Biochemist: The target is GDP-L-fucose synthase from Halobacteria.

Target sequence: MYGLPTVSLRYLTVYGPRMRPNMAISNFVSRCLHDEPPVIYGDGSQTRDFTYVDDVLWANERLLDTDVADGEIMNVGSTDTIDIETLAEVVRNQLAPDLDLVYGERNDADAEHTHADISKANELLGYEPTTDIREGVSEFIHWYRANKEWYDPLVRNS

Starting binder: DKEEKFKSVIRELRSRIYDAIMNGDSEISRSEVRHELAILSKEYGLNDEEVDEAIKLFKEFIRKRV

Computed backbone of the complex, before any changes:
Amino acid sequence: MYGLPTVSLRYLTVYGPRMRPNMAISNFVSRCLHDEPPVIYGDGSQTRDFTYVDDVLWANERLLDTDVADGEIMNVGSTDTIDIETLAEVVRNQLAPDLDLVYGERNDADAEHTHADISKANELLGYEPTTDIREGVSEFIHWYRANKEWYDPLVRNS
Amino acid sequence: DKEEKFKSVIRELRSRIYDAIMNGDSEISRSEVRHELAILSKEYGLNDEEVDEAIKLFKEFIRKRV
Repeated sequence: MYGLPTVSLRYLTVYGPRMRPNMAISNFVSRCLHDEPPVIYGDGSQTRDFTYVDDVLWANERLLDTDVADGEIMNVGSTDTIDIETLAEVVRNQLAPDLDLVYGERNDADAEHTHADISKANELLGYEPTTDIREGVSEFIHWYRANKEWYDPLVRNS
Repeated sequence: DKEEKFKSVIRELRSRIYDAIMNGDSEISRSEVRHELAILSKEYGLNDEEVDEAIKLFKEFIRKRV
């Protein structure tokens, strides 16, 4: 925050084209494209709030249309969370349905569940995220395939 | 042709917001979005009155997205 009287948006995990390469979704996609089982740390029951970049972009564009008072900070997230095992299955089923899932040691430092309360953004901006996780993953995979030569090494070395 | 300039401004504004989202994981603010819009509008030759009109049209565009 820069100390200006502003309305600010906070995001949890944003995914989609050009997302950070060291995230679960990008790692699952890379492994499936290499015929390697996705790796889930722990039992995969942990849940996360993944928000497709287009929904975050829309929320930012709403800042031009709103009379919301300066000094407000709002979470921008999705309407639902997804557990990591289900996310791995979504990716695996789209890319390599015959691959197994494998499980590794749980990282005790990881949050068990993350979820953004978007009620403030809904009330003040009219924010309603519209991208289903399966649709967003499909779009990301399409982008990943087209950009594999430069993006995949970043994922593999992260 | 004002309409083409407006469309170009909106496309580039979206690109800059996208870059900010993907390069930063912190907040983005209304003043930052408005600042970028003003810079881009001037780069495309819009005057102050045209910038105000562009903001109004952009708001209508956003409302129709849903």

Structural biologist: All structures and binding effects here are computational predictions, not measurements.

Biochemist: Give a verdict on Val66Ile in the binder: tighter, looser, or the same?

Structural biologist: About the same, as predicted. The terminal valine rests against target Trp58, while isoleucine finds no lasting contact, so that touch seems dispensable.

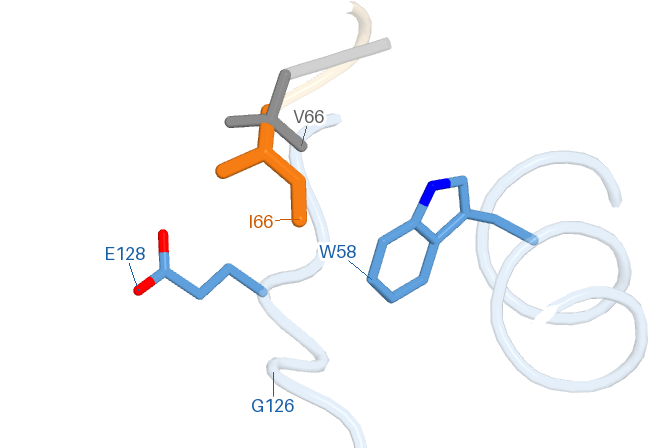
Val66Ile near target Trp58 and Glu128, with the old side chain gray, the new one orange and target residues blue. Here and below, any dashes link polar atoms that lie close in one sampled model; the description keeps to bonds found in a majority of the models.

Biochemist: Would you keep Glu27Gln or drop it?

Structural biologist: Either way; predicted binding hardly shifts, so the baseline stays. Glutamate on the binder's strand lies against target Ser8 and Arg10, whereas glutamine only grazes that stretch. The negative charge appears unnecessary.

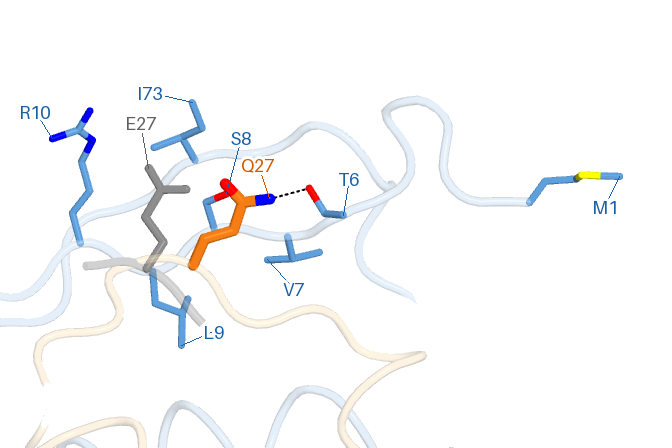
Glu27Gln beside target Ser8, Leu9 and Arg10.

Biochemist: Suppose we introduce Ser29Thr. What happens?

Structural biologist: Probably little change. This strand residue trades contact with target Thr6 for glancing touches on Val7, Ser8 and Leu63. The added methyl apparently finds nothing to fill.

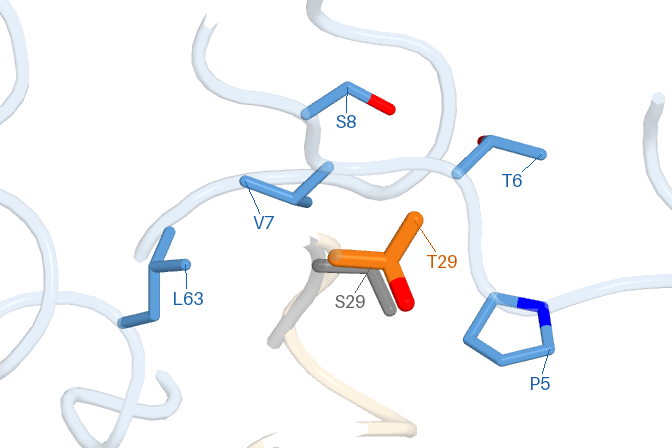
Ser29Thr near target Thr6, Val7 and Ser8.

Biochemist: Your verdict on Asp25Tyr, Phe58Ile and Arg65Val together?

Structural biologist: Much the same predicted binding. Loop position 25 only brushes target Tyr11 either way. In the third helix, Ile58 retains target Leu64 but loses Glu61, and Val65 gives up arginine's contacts with Asp54, Asp55 and Trp58. Small gains elsewhere may compensate.

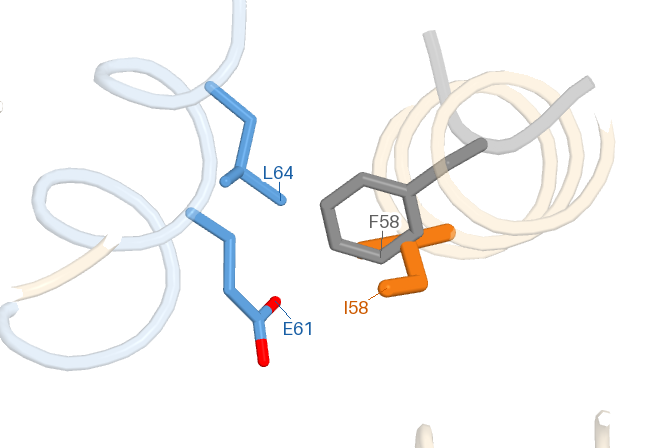
Phe58Ile beside target Glu61 and Leu64.

Biochemist: Keep or drop Asp19Tyr, Glu27Asp, Ser29Arg and Arg34Lys?

Structural biologist: Either way; the prediction barely moves. Tyr19, in the first helix, forfeits a salt bridge to target Arg18. Asp27, Arg29 and Lys34 still reach target Arg10, Thr6 and Leu64, respectively. That bridge doesn't look essential.

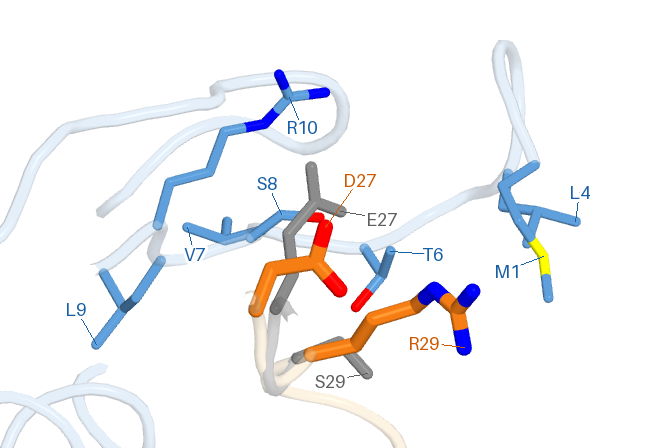
Glu27Asp and Ser29Arg along target Thr6 to Arg10.

Biochemist: What would Glu32Asp do?

Structural biologist: Very little, by prediction. Neither acid holds a steady contact with the target from this spot in the second helix.

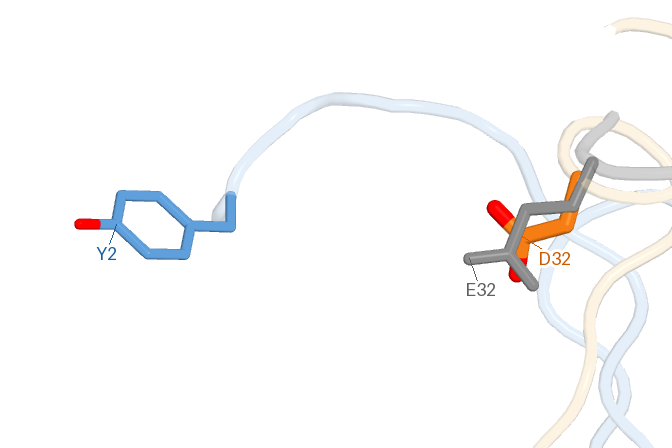
Glu32Asp with target Tyr2.

Biochemist: Ile21Phe, Phe58Tyr and Lys59Asn: tighter or looser?

Structural biologist: Predicted looser, with no reliable placement of the binder. Baseline Ile21, in the first helix, nestles among target Tyr11, Val14, Val56 and Leu57, where a ring may not fit. But binder positions 58 and 59 both contact target Leu64, so the blame is uncertain.

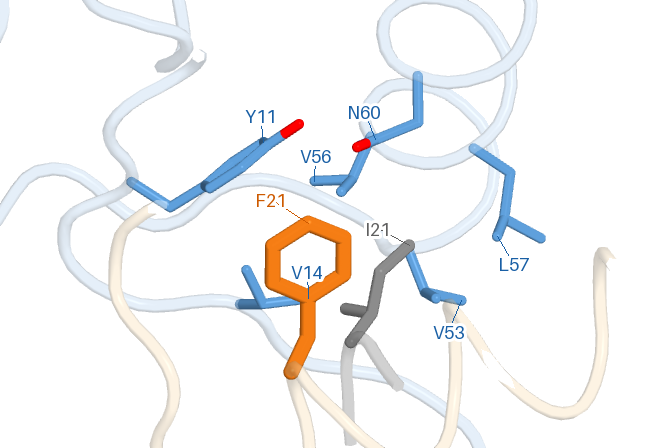
Ile21Phe among target Tyr11, Val14, Val56 and Leu57.

Biochemist: Would you keep Ser26Glu, Leu37Phe, Lys59Asn and Arg65Asp?

Structural biologist: It makes little predicted difference, so we stay with the starting design. Glu26 pairs its backbone with target Tyr11, and Phe37 leans on Leu64. Asn59 swaps its Leu64 contacts for a hydrogen bond to Asp65, while the binder's new Asp65 loses arginine's contacts. Lys59Asn is tolerated here, which casts suspicion on the previous mutant's aromatic substitutions.

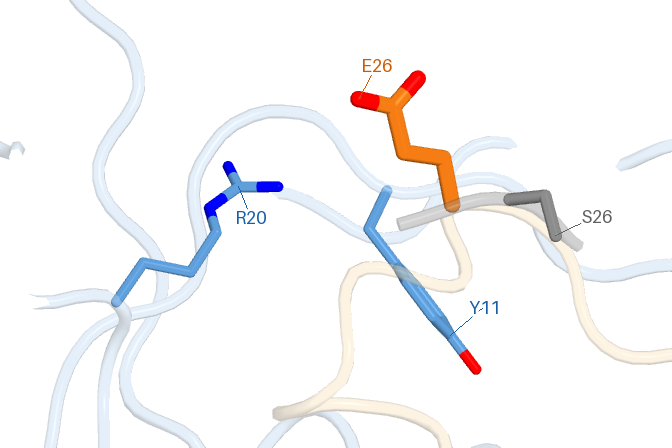
Ser26Glu near target Tyr11 and Arg20.

Biochemist: Suppose we try Ser26Gly, Glu27Arg and Lys59Leu.

Structural biologist: Binding likely improves, and this becomes the baseline. Gly26 forms a backbone hydrogen bond with target Tyr11, and binder Gly24 gains one to Arg20. Leu59 loses lysine's hydrogen bond but offers target Leu64 a nonpolar neighbor. Arg27 sits by target Arg10 despite their like charges. Glycine may ease the turn, though no mutation is isolated.

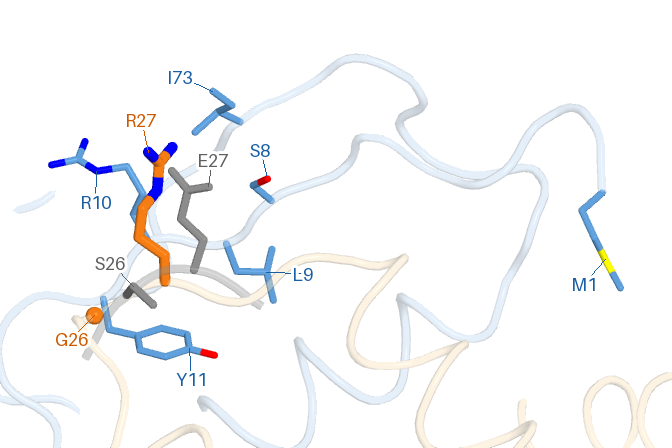
Glu27Arg and Ser26Gly beside target Arg10 and Tyr11.

Biochemist: Your verdict on Ile28Ser, Asp48Glu and Arg65Asn?

Structural biologist: Tighter in the prediction, so all three carry forward. Ser28 preserves the strand's backbone bond to target Leu9 and replaces isoleucine's nonpolar contacts with a hydrogen bond to Asn60. Position 48, in the third helix, makes no steady contact, and Asn65 lets go of target Asp55 and Trp58. Serine is the plausible contributor, but that is inference.

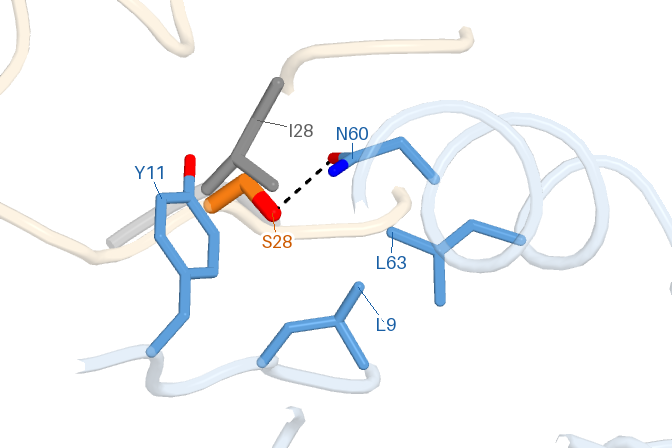
Ile28Ser among target Leu9, Tyr11 and Asn60.

Biochemist: Keep or drop Ile21Leu, Asn23Pro and Arg27Asn?

Structural biologist: Drop them; predicted binding suffers. Leu21 retains target Tyr11 and Val56 but misses Val14 and Leu57, suggesting shape matters here. Pro23, ending the first helix, engages target Arg20, yet binder Gly24 and Gly26 lose their backbone bonds. Asn27 only skims Arg10.

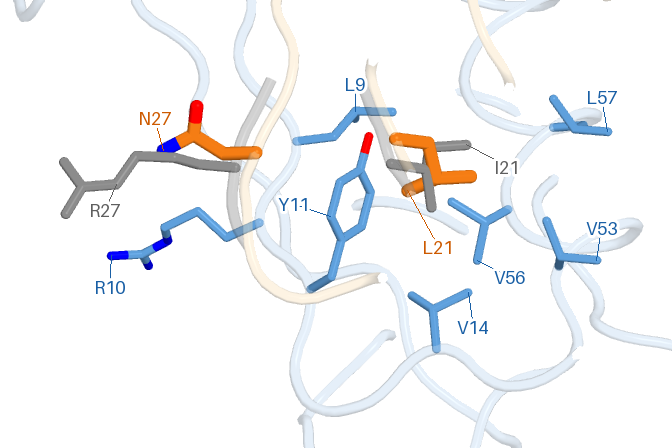
Ile21Leu and Arg27Asn near target Arg10, Tyr11, Val14 and Leu57.

Biochemist: What would happen with Ser28Val, Arg34Ile and Ile62Gly?

Structural biologist: Binding would probably weaken sharply. Val28 keeps the backbone pairing but cannot hydrogen-bond to target Asn60 through its side chain. Ile34, in the second helix, loses arginine's bond to the Leu64 backbone. Gly62 abandons target Trp58, Glu61 and Arg62 and may loosen the third helix. Any of these could contribute.

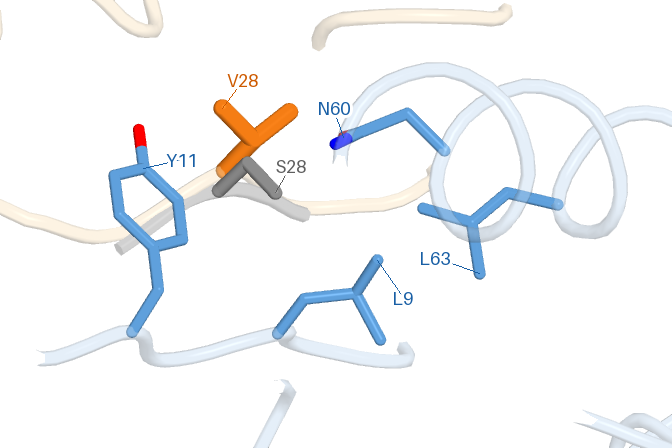
Ser28Val among target Leu9, Tyr11 and Asn60.

Biochemist: Leu13Ala, Ile21Tyr and Arg30Met: tighter or looser?

Structural biologist: Far looser by prediction, without a trustworthy binding arrangement. Leu13, in the first helix, only grazes target Leu64, so the others are likelier culprits. Tyrosine may crowd Ile21's niche. Arg30, starting the second helix, bonds to the backbone of target Val68 and forms a salt bridge with Asp70, which methionine's side chain cannot reproduce.

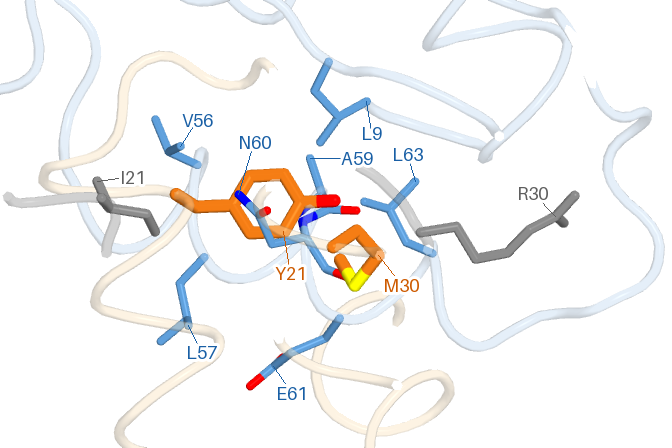
Arg30Met and Ile21Tyr, laid onto the baseline's pose, near target Val56, Leu57, Asn60 and Leu63.

Biochemist: Would you keep Arg30Phe, His35Tyr and Leu59Phe?

Structural biologist: Drop them; predicted binding suffers badly. Phe30 loses arginine's bonds to target Thr6, Val7, Val68 and Asp70, and binder Ser28 releases Leu9 and Asn60. Tyr35, in the second helix, newly reaches target Met1 and Leu4, and Phe59 adds Glu61 and Arg62. Those gains apparently cannot offset the disrupted strand pairing.

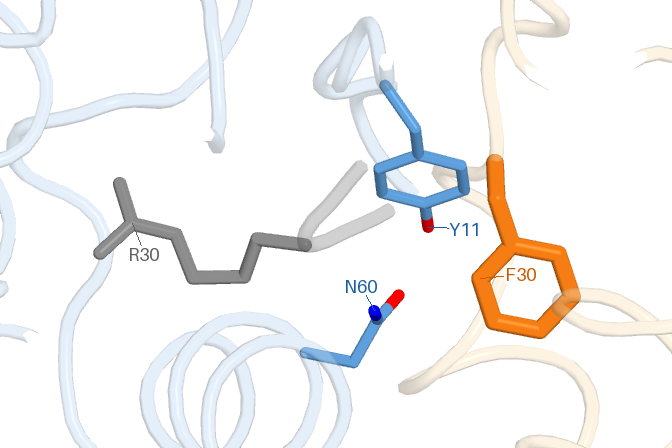
Arg30Phe near target Tyr11 and Asn60, with the old binder laid onto the new pose.

Biochemist: Suppose Asn23Tyr goes in alone.

Structural biologist: Binding likely improves, giving a new baseline. Asparagine scarcely reaches target Arg20, whereas tyrosine hydrogen-bonds to Arg18. Its length probably lets it span the gap from the helix end to that target loop.

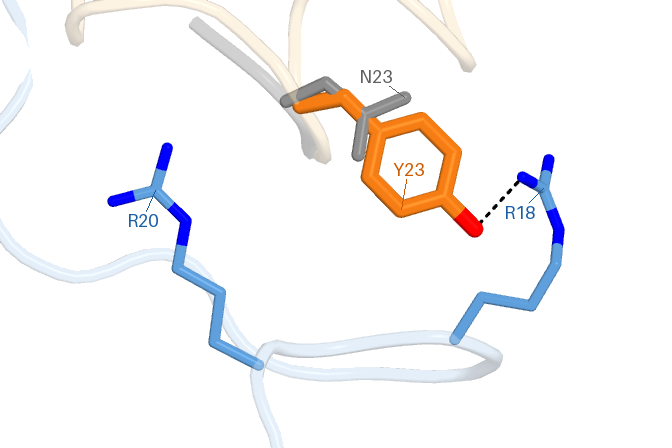
Asn23Tyr beside target Arg18 and Arg20.

Biochemist: Your verdict on Met22Leu, Arg27Thr, Asn65Arg and Val66Gln?

Structural biologist: Predicted tighter, and all four join the baseline. Leu22, in the first helix, loses target Gly16 but retains Arg18, Met19 and Val53. Thr27 removes the positive charge beside target Arg10 and makes a backbone bond to Tyr11. Arg65 forms a salt bridge with target Glu61, and Gln66 keeps Trp58 while bonding to the Glu128 backbone. The credit can't be divided.

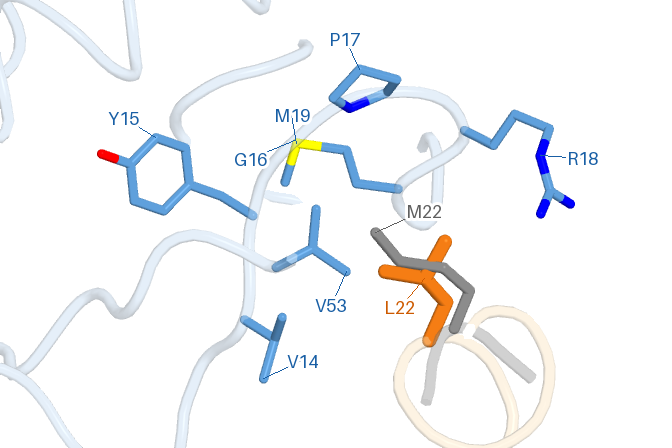
Met22Leu among target Arg18, Met19 and Val53.

Biochemist: Keep or drop Tyr23Phe, Ser28Pro, Phe58Ala and Gln66Asn?

Structural biologist: Drop them; predicted binding falls steeply, with no dependable pose. Phe23 lacks the hydroxyl for bonding to target Arg18. Pro28 has neither a backbone NH for strand pairing nor a hydroxyl for Asn60. Ala58 removes the ring against Glu61 and Leu64, and Asn66 may fall short of Glu128. Each is a possible cause.

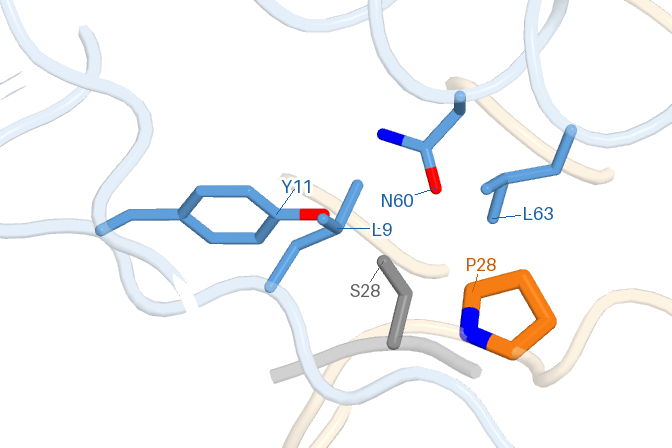
Ser28Pro among target Leu9, Tyr11 and Asn60.

Biochemist: Which design comes out best?

Structural biologist: The baseline carrying Met22Leu, Asn23Tyr, Ser26Gly, Glu27Thr, Ile28Ser, Asp48Glu, Lys59Leu and Val66Gln, with position 65 back to arginine. It is predicted to bind far better than the start, with a confidently modelled interface.

Final binder: DKEEKFKSVIRELRSRIYDAILYGDGTSSRSEVRHELAILSKEYGLNEEEVDEAIKLFLEFIRKRQ

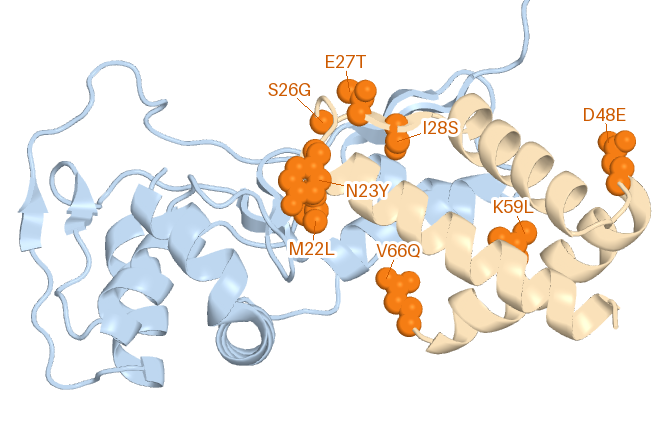
The final complex, with the target pale blue, the binder pale orange and side chains that differ from the start as orange spheres.

Biochemist: So what does this target want?

Structural biologist: The predictions favor a binder whose backbone pairs with target Val7, Leu9 and Tyr11, with Gly26 in the turn, neutral Thr27 beside target Arg10, and a small polar Ser28 facing Asn60. Binder Arg30 appears to anchor one end at target Asp70, and Tyr23 the other at Arg18.

They also favor binder Ile21 in the hydrophobic niche of target Tyr11, Val14, Val56 and Leu57, with Leu22 against Met19 and Val53. Binder Phe58 and Leu59 help surround target Leu64, while Ile62 lies against Glu61 and Arg62. Binder positions 19, 29, 32 and 65 look more forgiving.

They disfavor aromatics or leucine at binder position 21, nonpolar replacements for Arg30, valine or proline at 28, and glycine at 62. Those warnings all come from combined mutations; only Asn23Tyr shows a predicted gain on its own.